Mutating a minibinder against a minor capsid protein

The target is the minor capsid protein from Eubacteriales.

Target sequence: MKPIPKELLLHTATLQTVTQDAWQSDTITNTVTLTKIRVEPSAKLVSDKQGRQITLSAALLYDCRSSRPKGVQFSQGQRILFDGKQYTIELIEPMYDGRRLHHYELGLTTWQE

Starting binder sequence: SDRDEVIAEAAKIILARYYRGGRSNVEAAVREAREIMKRLNVRADDFFRYVRENFDSDAVEVLIEIYDRYRSLLQ

Modelled complex:
């Protein structure tokens, strides 16, 4: 399978790792700038790890060959800041080409305070 | 031109759906692109002339594969 075409990978977003402190306030422990990615609208209905049904608001495509930085690790509950909006990573779907990891599709929901 | 921009967006929609999970996403994108191309009187020859000139060869190869797979939907 070919890499995701560069014509699709024109977006930049901020990936934040968030932890909750003892006062239940969110603390950002790590920030990474993702480049050469694609964020697009999504209304896909998915199940989370607890079996709850959620409706995604966006999908993020990260190409393992082209997107940067290399070696980034995604975790459920991280935040994505894109186009002035904040999202939560609800699902992480690795897409394989045979045995080789080709790209990630991240299922995002709008983060609400 | 407006026509070229529509061809480019149709190509991007098809390509984006190809890399998302599920085969039904690609077929739906092909139908969507077909309706746009019919509305604007864009033939397959015009579509591929544009993408061959303006997209990477990898992208063109994927689009050709999709066209061959869904030819009956792309008049």
């Amino acid at each position: 399978m070919k890499p995701i075409p560069k014509e699709l990978l024109l977006h930049t977003a901020t990936l934040q790792t968030v932890t909750q402190d003892a006062w239940q306030s969110d603390t950002i422990t790590n920030t990474v700038t993702l480049t050469k990615i694609r964020v697009e609208p999504s209304a896909k209905l998915v199940s989370d790890k607890q079996g709850r049904q959620i409706t995604l608001s966006a999908a993020l495509l990260y190409d393992c060959r082209s997107s940067r930085p290399k070696g980034v690790q995604f975790s459920q509950g991280q935040r994505i800041l894109f186009d002035g909006k904040q999202y939560t990573i609800e699902l992480i779907e690795p897409m394989y080409d045979g045995r080789r990891l080709h790209h990630y599709e991240l299922g995002l929901t709008t983060w609400q305070e | 031109s407006d026509r070229d921009e529509v061809i480019a967006e149709a190509a991007k929609i098809i390509l984006a759906r190809y890399y998302r999970g599920g085969r039904s996403n690609v077929e739906a994108a092909v139908r969507e692109a077909r309706e746009i191309m019919k509305r604007l009187n864009v033939r397959a020859d015009d579509f591929f002339r544009y993408v061959r000139e303006n997209f990477d060869s990898d992208a063109v190869e994927v689009l050709i594969e999709i066209y061959d797979r869904y030819r009956s939907l792309l008049q």

All structures and binding outcomes described here are computed predictions, and none comes from an experiment.

Trial 1 makes Y19D in the starting design, which is the first baseline. On binder helix 1, Y19 lies against target residues M1 through P5, H102 and H103. Its side chain hydrogen bonds to the backbone of K2 and P3, and its own backbone bonds to H103. The variant falls far behind in the prediction and is dropped. It cannot be placed reliably on the target, probably because a short, charged aspartate replaces neither the ring's surface nor the hydroxyl's reach.

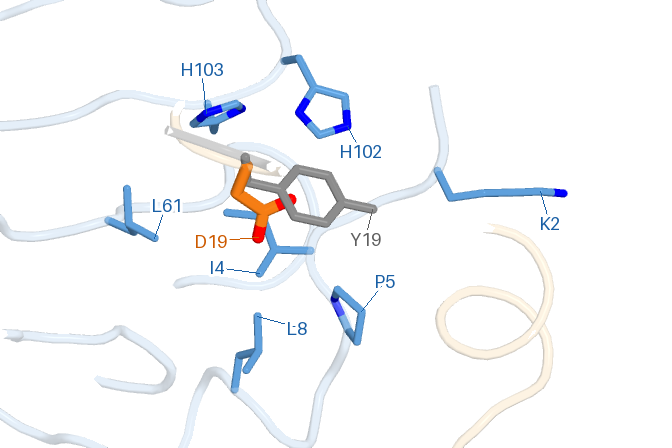
Y19D is overlaid on the earlier pose, with the old side chain gray, the new one orange, and target residues including K2, I4, P5 and H103 blue. Here and below, any dashes link polar atoms that lie close in one sampled model; the text follows the consensus of the predictions, so the two can differ.

Trial 2 is A16I+F55W. On helix 1, A16 touches target L8 and R38, while the binder's loop residue F55 rests on target E7. The pair outperforms the baseline in silico and is carried forward. I16 keeps the alanine's contacts and also reaches target E40, and W55 stays on E7. Elsewhere, binder D58 gains contact with target P3, binder L15 leaves L8, and binder R17 and R20 lose their salt bridges to E40. Larger nonpolar surfaces may outweigh these losses, though neither mutation can be credited alone.

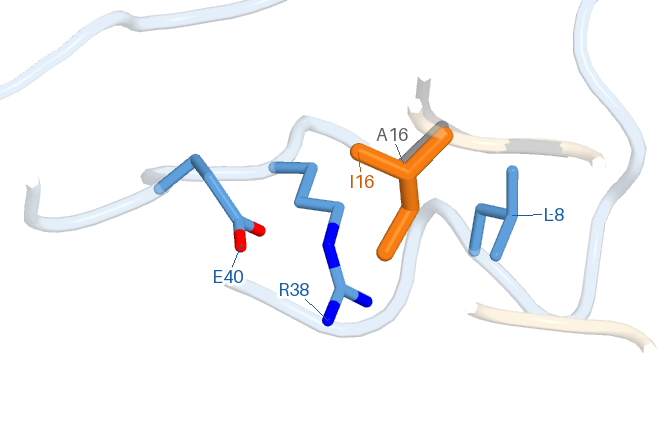
A16I is shown with target L8, R38 and E40.

Trial 3 combines D2I+A8R+S72D+L73V, the first two on helix 1 and the others in the binder's tail. None of the original residues has a lasting contact with the target. Predicted binding is about the same, so the baseline stays. The replacements also lie outside the interface, which likely explains the result.

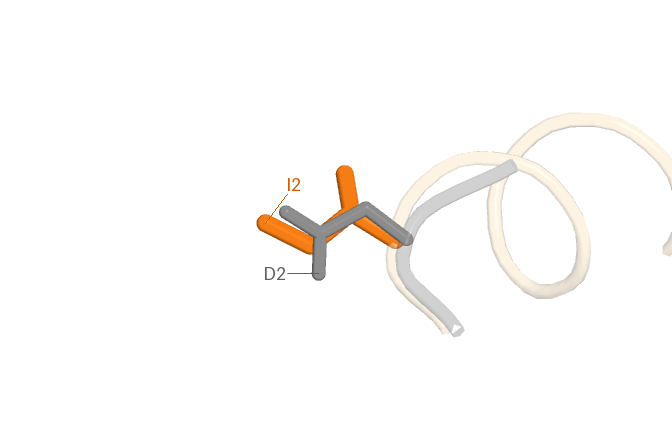
D2I is shown with no target residue near enough to draw.

Trial 4 reverses a charge on helix 4 with D68R, where the aspartate has no regular target partner. The prediction is essentially unchanged, and the mutation is set aside. The arginine finds no partner either.

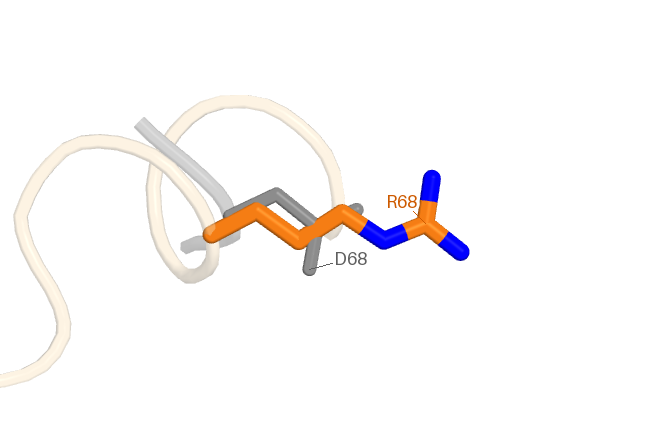
D68R appears without any nearby target residue.

Trial 5 makes D56S in a binder loop, where the backbone of D56 hydrogen bonds to target E7. The variant is predicted to bind more tightly and becomes the baseline. Serine preserves that bond, adds a side-chain hydrogen bond to E7 and touches target K6, while binder L15 returns to target L8. A small neutral donor plausibly suits the neighboring glutamate better than another negative charge does.

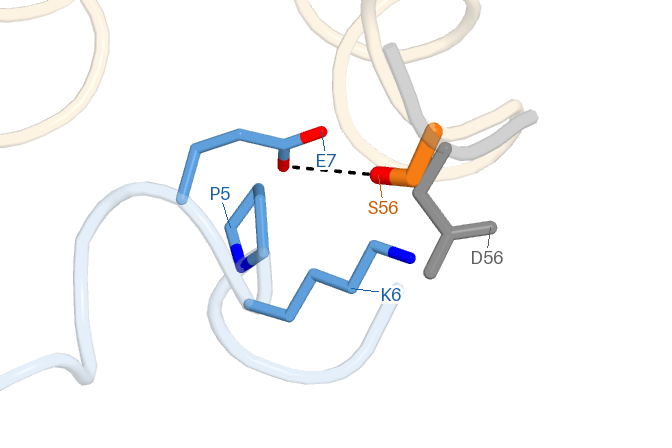
D56S is shown beside target P5, K6 and E7.

Trial 6 is Y19M+D58I. Y19 sits among the target's N-terminal residues, H102 and H103, and D58 on helix 4 leans against target K2 and P3. The result is a large predicted loss, and both mutations are discarded. No dependable bound arrangement emerges. Methionine lacks the tyrosine's ring and hydroxyl, a likely cause given trial 1, but D58I may contribute.

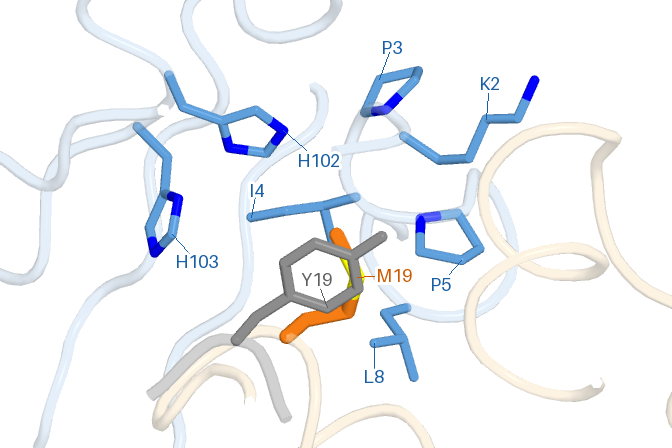
Y19M is overlaid on the earlier pose among target K2 through P5, L8, H102 and H103.

Trial 7 changes two binder loop residues with R20M+S56E. R20 lies against target L61 and E105, forming a salt bridge with E105 and a hydrogen bond with S42, while S56 touches target K6 and bonds to E7. This design is expected to be a far weaker binder and is not kept. M20 retains only simple contact with E105. E56 touches P5 and makes backbone-mediated bonds with K6 and E7, but brings its negative charge close to E7. Both the lost attraction and the added repulsion could be responsible.

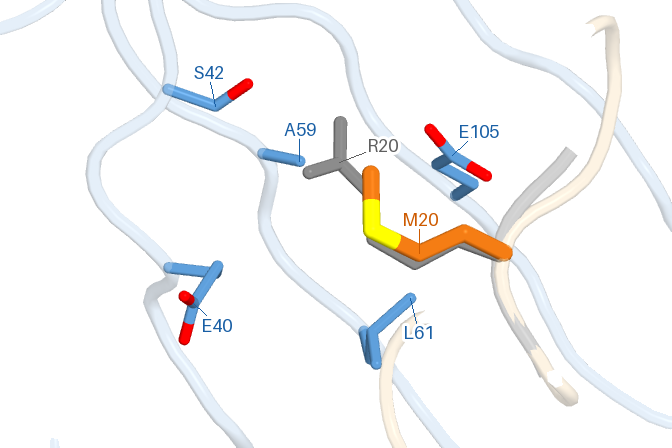
R20M is shown with target E40, S42, A59, L61 and E105.

Trial 8 is K12G+R20H. K12 on helix 1 rests against target L8, and R20 engages target S42, L61 and E105. The variant underperforms in silico by a wide margin, leaving the baseline in place. G12 only grazes L8, and binder I16 loses hold of it too. H20 touches L61 and hydrogen bonds to E105, but the salt bridge and the S42 bond are gone. The damage may come from either site, and glycine may also loosen the helix.

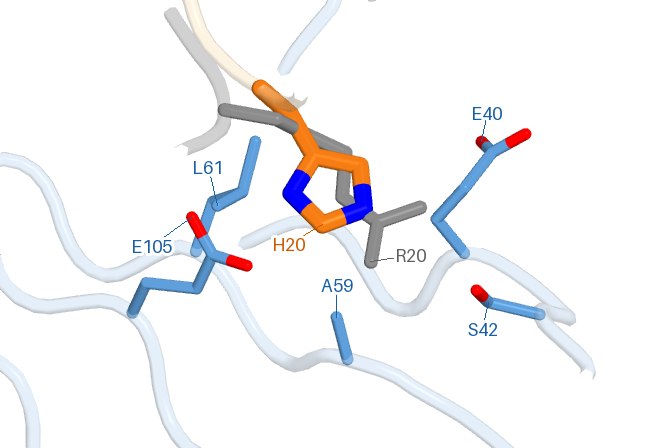
R20H is shown near target S42, L61 and E105.

Trial 9 shortens an acid on helix 4 with E61D. E61 lies against target K2 and forms a salt bridge with it. The variant comes out level in the prediction, so E61 stays. Aspartate makes the same contacts, suggesting that the flexible lysine accommodates either length.

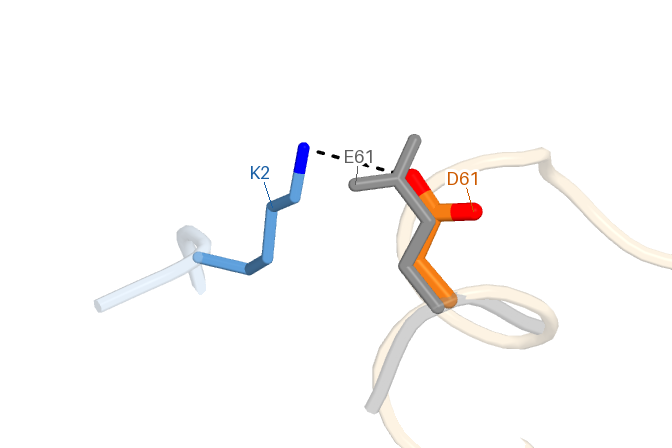
E61D is shown with target K2.

Trial 10 makes R20F alone, replacing the arginine that meets target S42, L61 and E105. The design is predicted to bind far more weakly and is dropped. The ring lies against target E40, A59, L61 and E105 but makes neither the salt bridge nor the hydrogen bond. Binder K12 and D58 also lose touch with target L8 and K2, respectively. Together with the methionine and histidine variants, this suggests that the acidic patch favors a long, positively charged side chain.

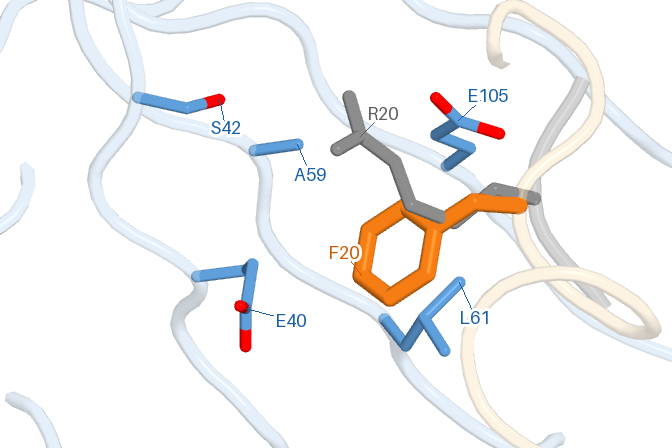
R20F is shown among target E40, S42, A59, L61 and E105.

Trial 11 places A44V on helix 3, where the alanine makes no persistent target contact. Predicted binding holds roughly steady, and the baseline is retained. Valine likewise stays clear of the interface.

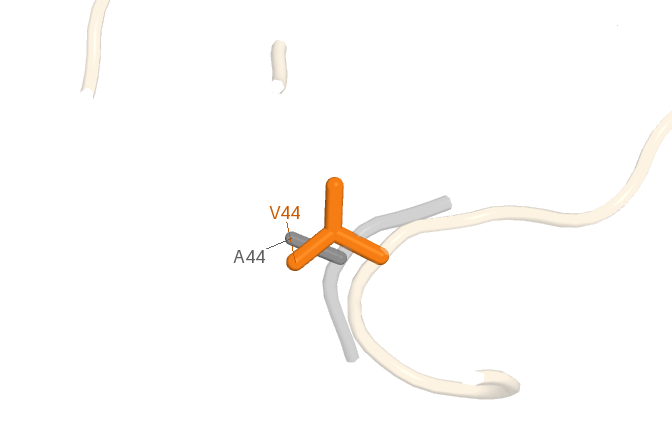
A44V is shown with no target residue in drawing range.

Trial 12 combines I36L+V51I+D68R+L74F, on helices 2, 3 and 4 and the tail, respectively. None of these positions consistently touches the target. The combination comes out ahead in the prediction and becomes the baseline. The new residues also lack steady target contacts, so the interface does not explain the gain. Improved packing within the binder is one possibility, and trial 4 suggests that D68R is not sufficient alone.

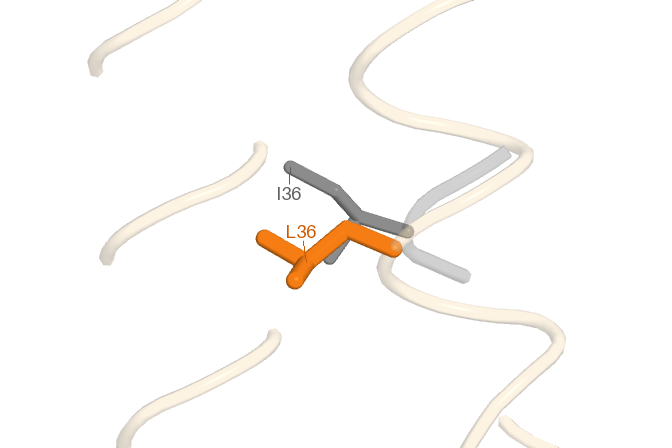
I36L is shown with no target residue close by.

Trial 13 is L15V+Y19V+G21P+E61H. In the baseline, L15 touches target L8, Y19 holds the target's N-terminal segment, the backbone of loop residue G21 bonds to target E105, and E61 pairs with target K2. A large predicted loss follows, and the set is rejected. V15 touches P5 and L8, but V19 keeps only its M1 contact and backbone bond to H103. P21 rests on target M95 and E105 without the hydrogen bond, as expected of a residue with no backbone NH. H61 touches K2 without a salt bridge, and binder R20 no longer lies snugly against L61 and E105. Any of these losses could matter.

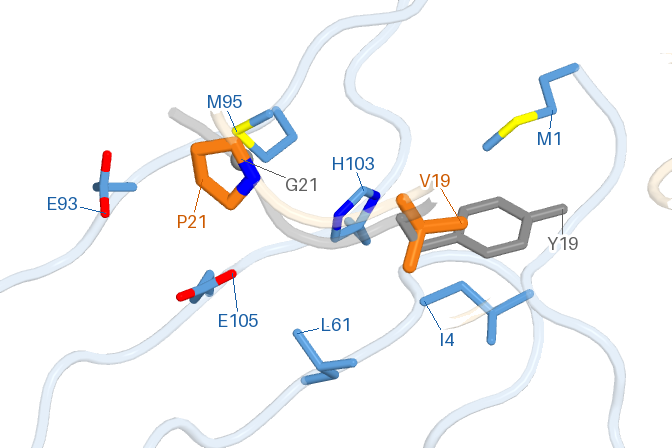
Y19V and G21P are shown with target residues including M1, M95, H103 and E105.

Trial 14 trims helix 4 with I66V, at a position without sustained target contact. The variant performs about as well as the baseline in silico and is not adopted. Valine adds no contact, and the binder apparently tolerates the smaller side chain.

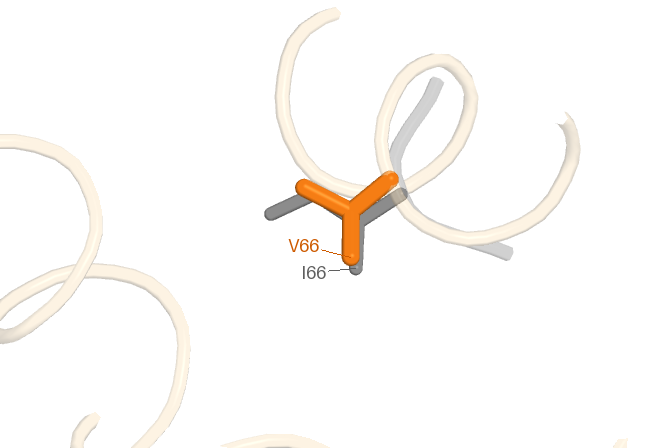
I66V appears with no target residue close enough to show.

Trial 15 makes L15F on helix 1, where the leucine touches target L8. The variant is expected to be a much weaker binder, so leucine stays. F15 touches both P5 and L8 of the target, and these contacts do not account for the loss. The rigid ring may simply fit the available space less well.

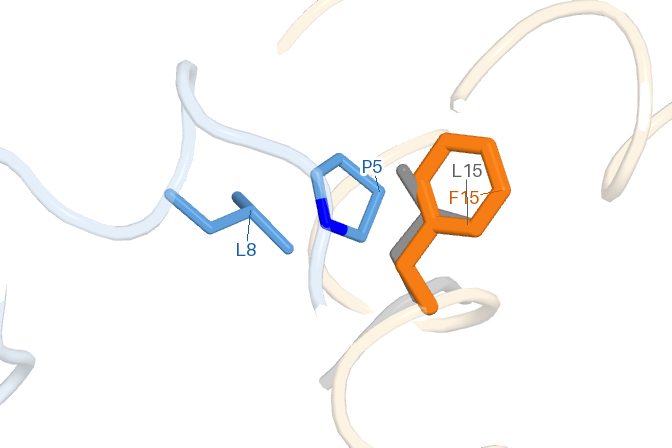
L15F is shown with target P5 and L8.

Trial 16 makes A59Y on binder helix 4, where the alanine sits against target P5. The variant comes out far behind in the prediction and is discarded. Its position on the target is uncertain, plausibly because a tyrosine cannot fit where a methyl group meets the proline.

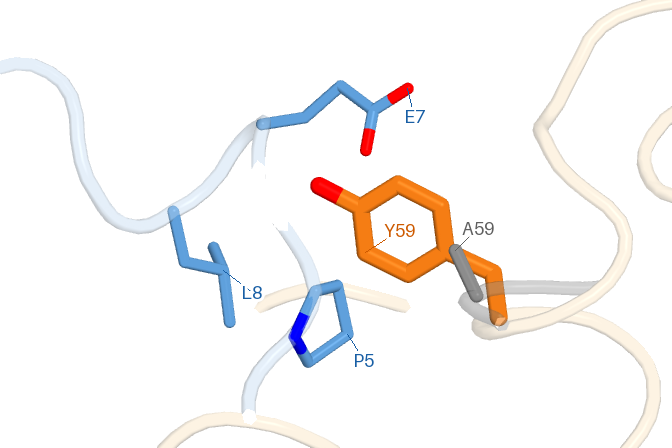
A59Y is overlaid on the earlier pose beside target P5, E7 and L8.

The best design overall comes from trial 12 and carries A16I+I36L+V51I+F55W+D56S+D68R+L74F. It is predicted to bind far more tightly than the starting design, with a confidently modelled interface.

Final binder sequence: SDRDEVIAEAAKIILIRYYRGGRSNVEAAVREARELMKRLNVRADDFFRYIRENWSSDAVEVLIEIYRRYRSLFQ

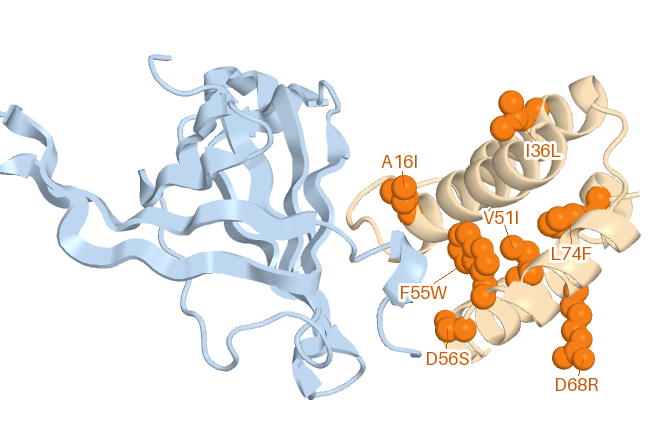
The final complex is shown with the target pale blue, the binder pale orange and the mutated side chains as orange spheres.

The predictions favor a binder built around Y19 and R20. Tyrosine supplies a ring for the target's N-terminal segment and H102, and a hydroxyl for the backbone of K2 and P3. Arginine lies across target L61 and pairs with E105, despite the nearby positive charge of target K44. Every variant that replaces either residue suffers a large predicted loss. Beside them, binder G21 offers a backbone hydrogen bond to E105 that proline cannot make.

Around this core, the predictions favor leucine at binder position 15 against target L8, alanine at 59 against target P5, and a small neutral donor at 56 beside target E7. Binder I16 and W55 are favored as a pair, and either acid at binder position 61 serves target K2. The changes to avoid are aromatic bulk at 15 or 59, negative charge at 56, and loss of the tyrosine at 19 or the arginine at 20. Positions away from the interface mostly leave predicted binding unchanged, although one combination of them improves it.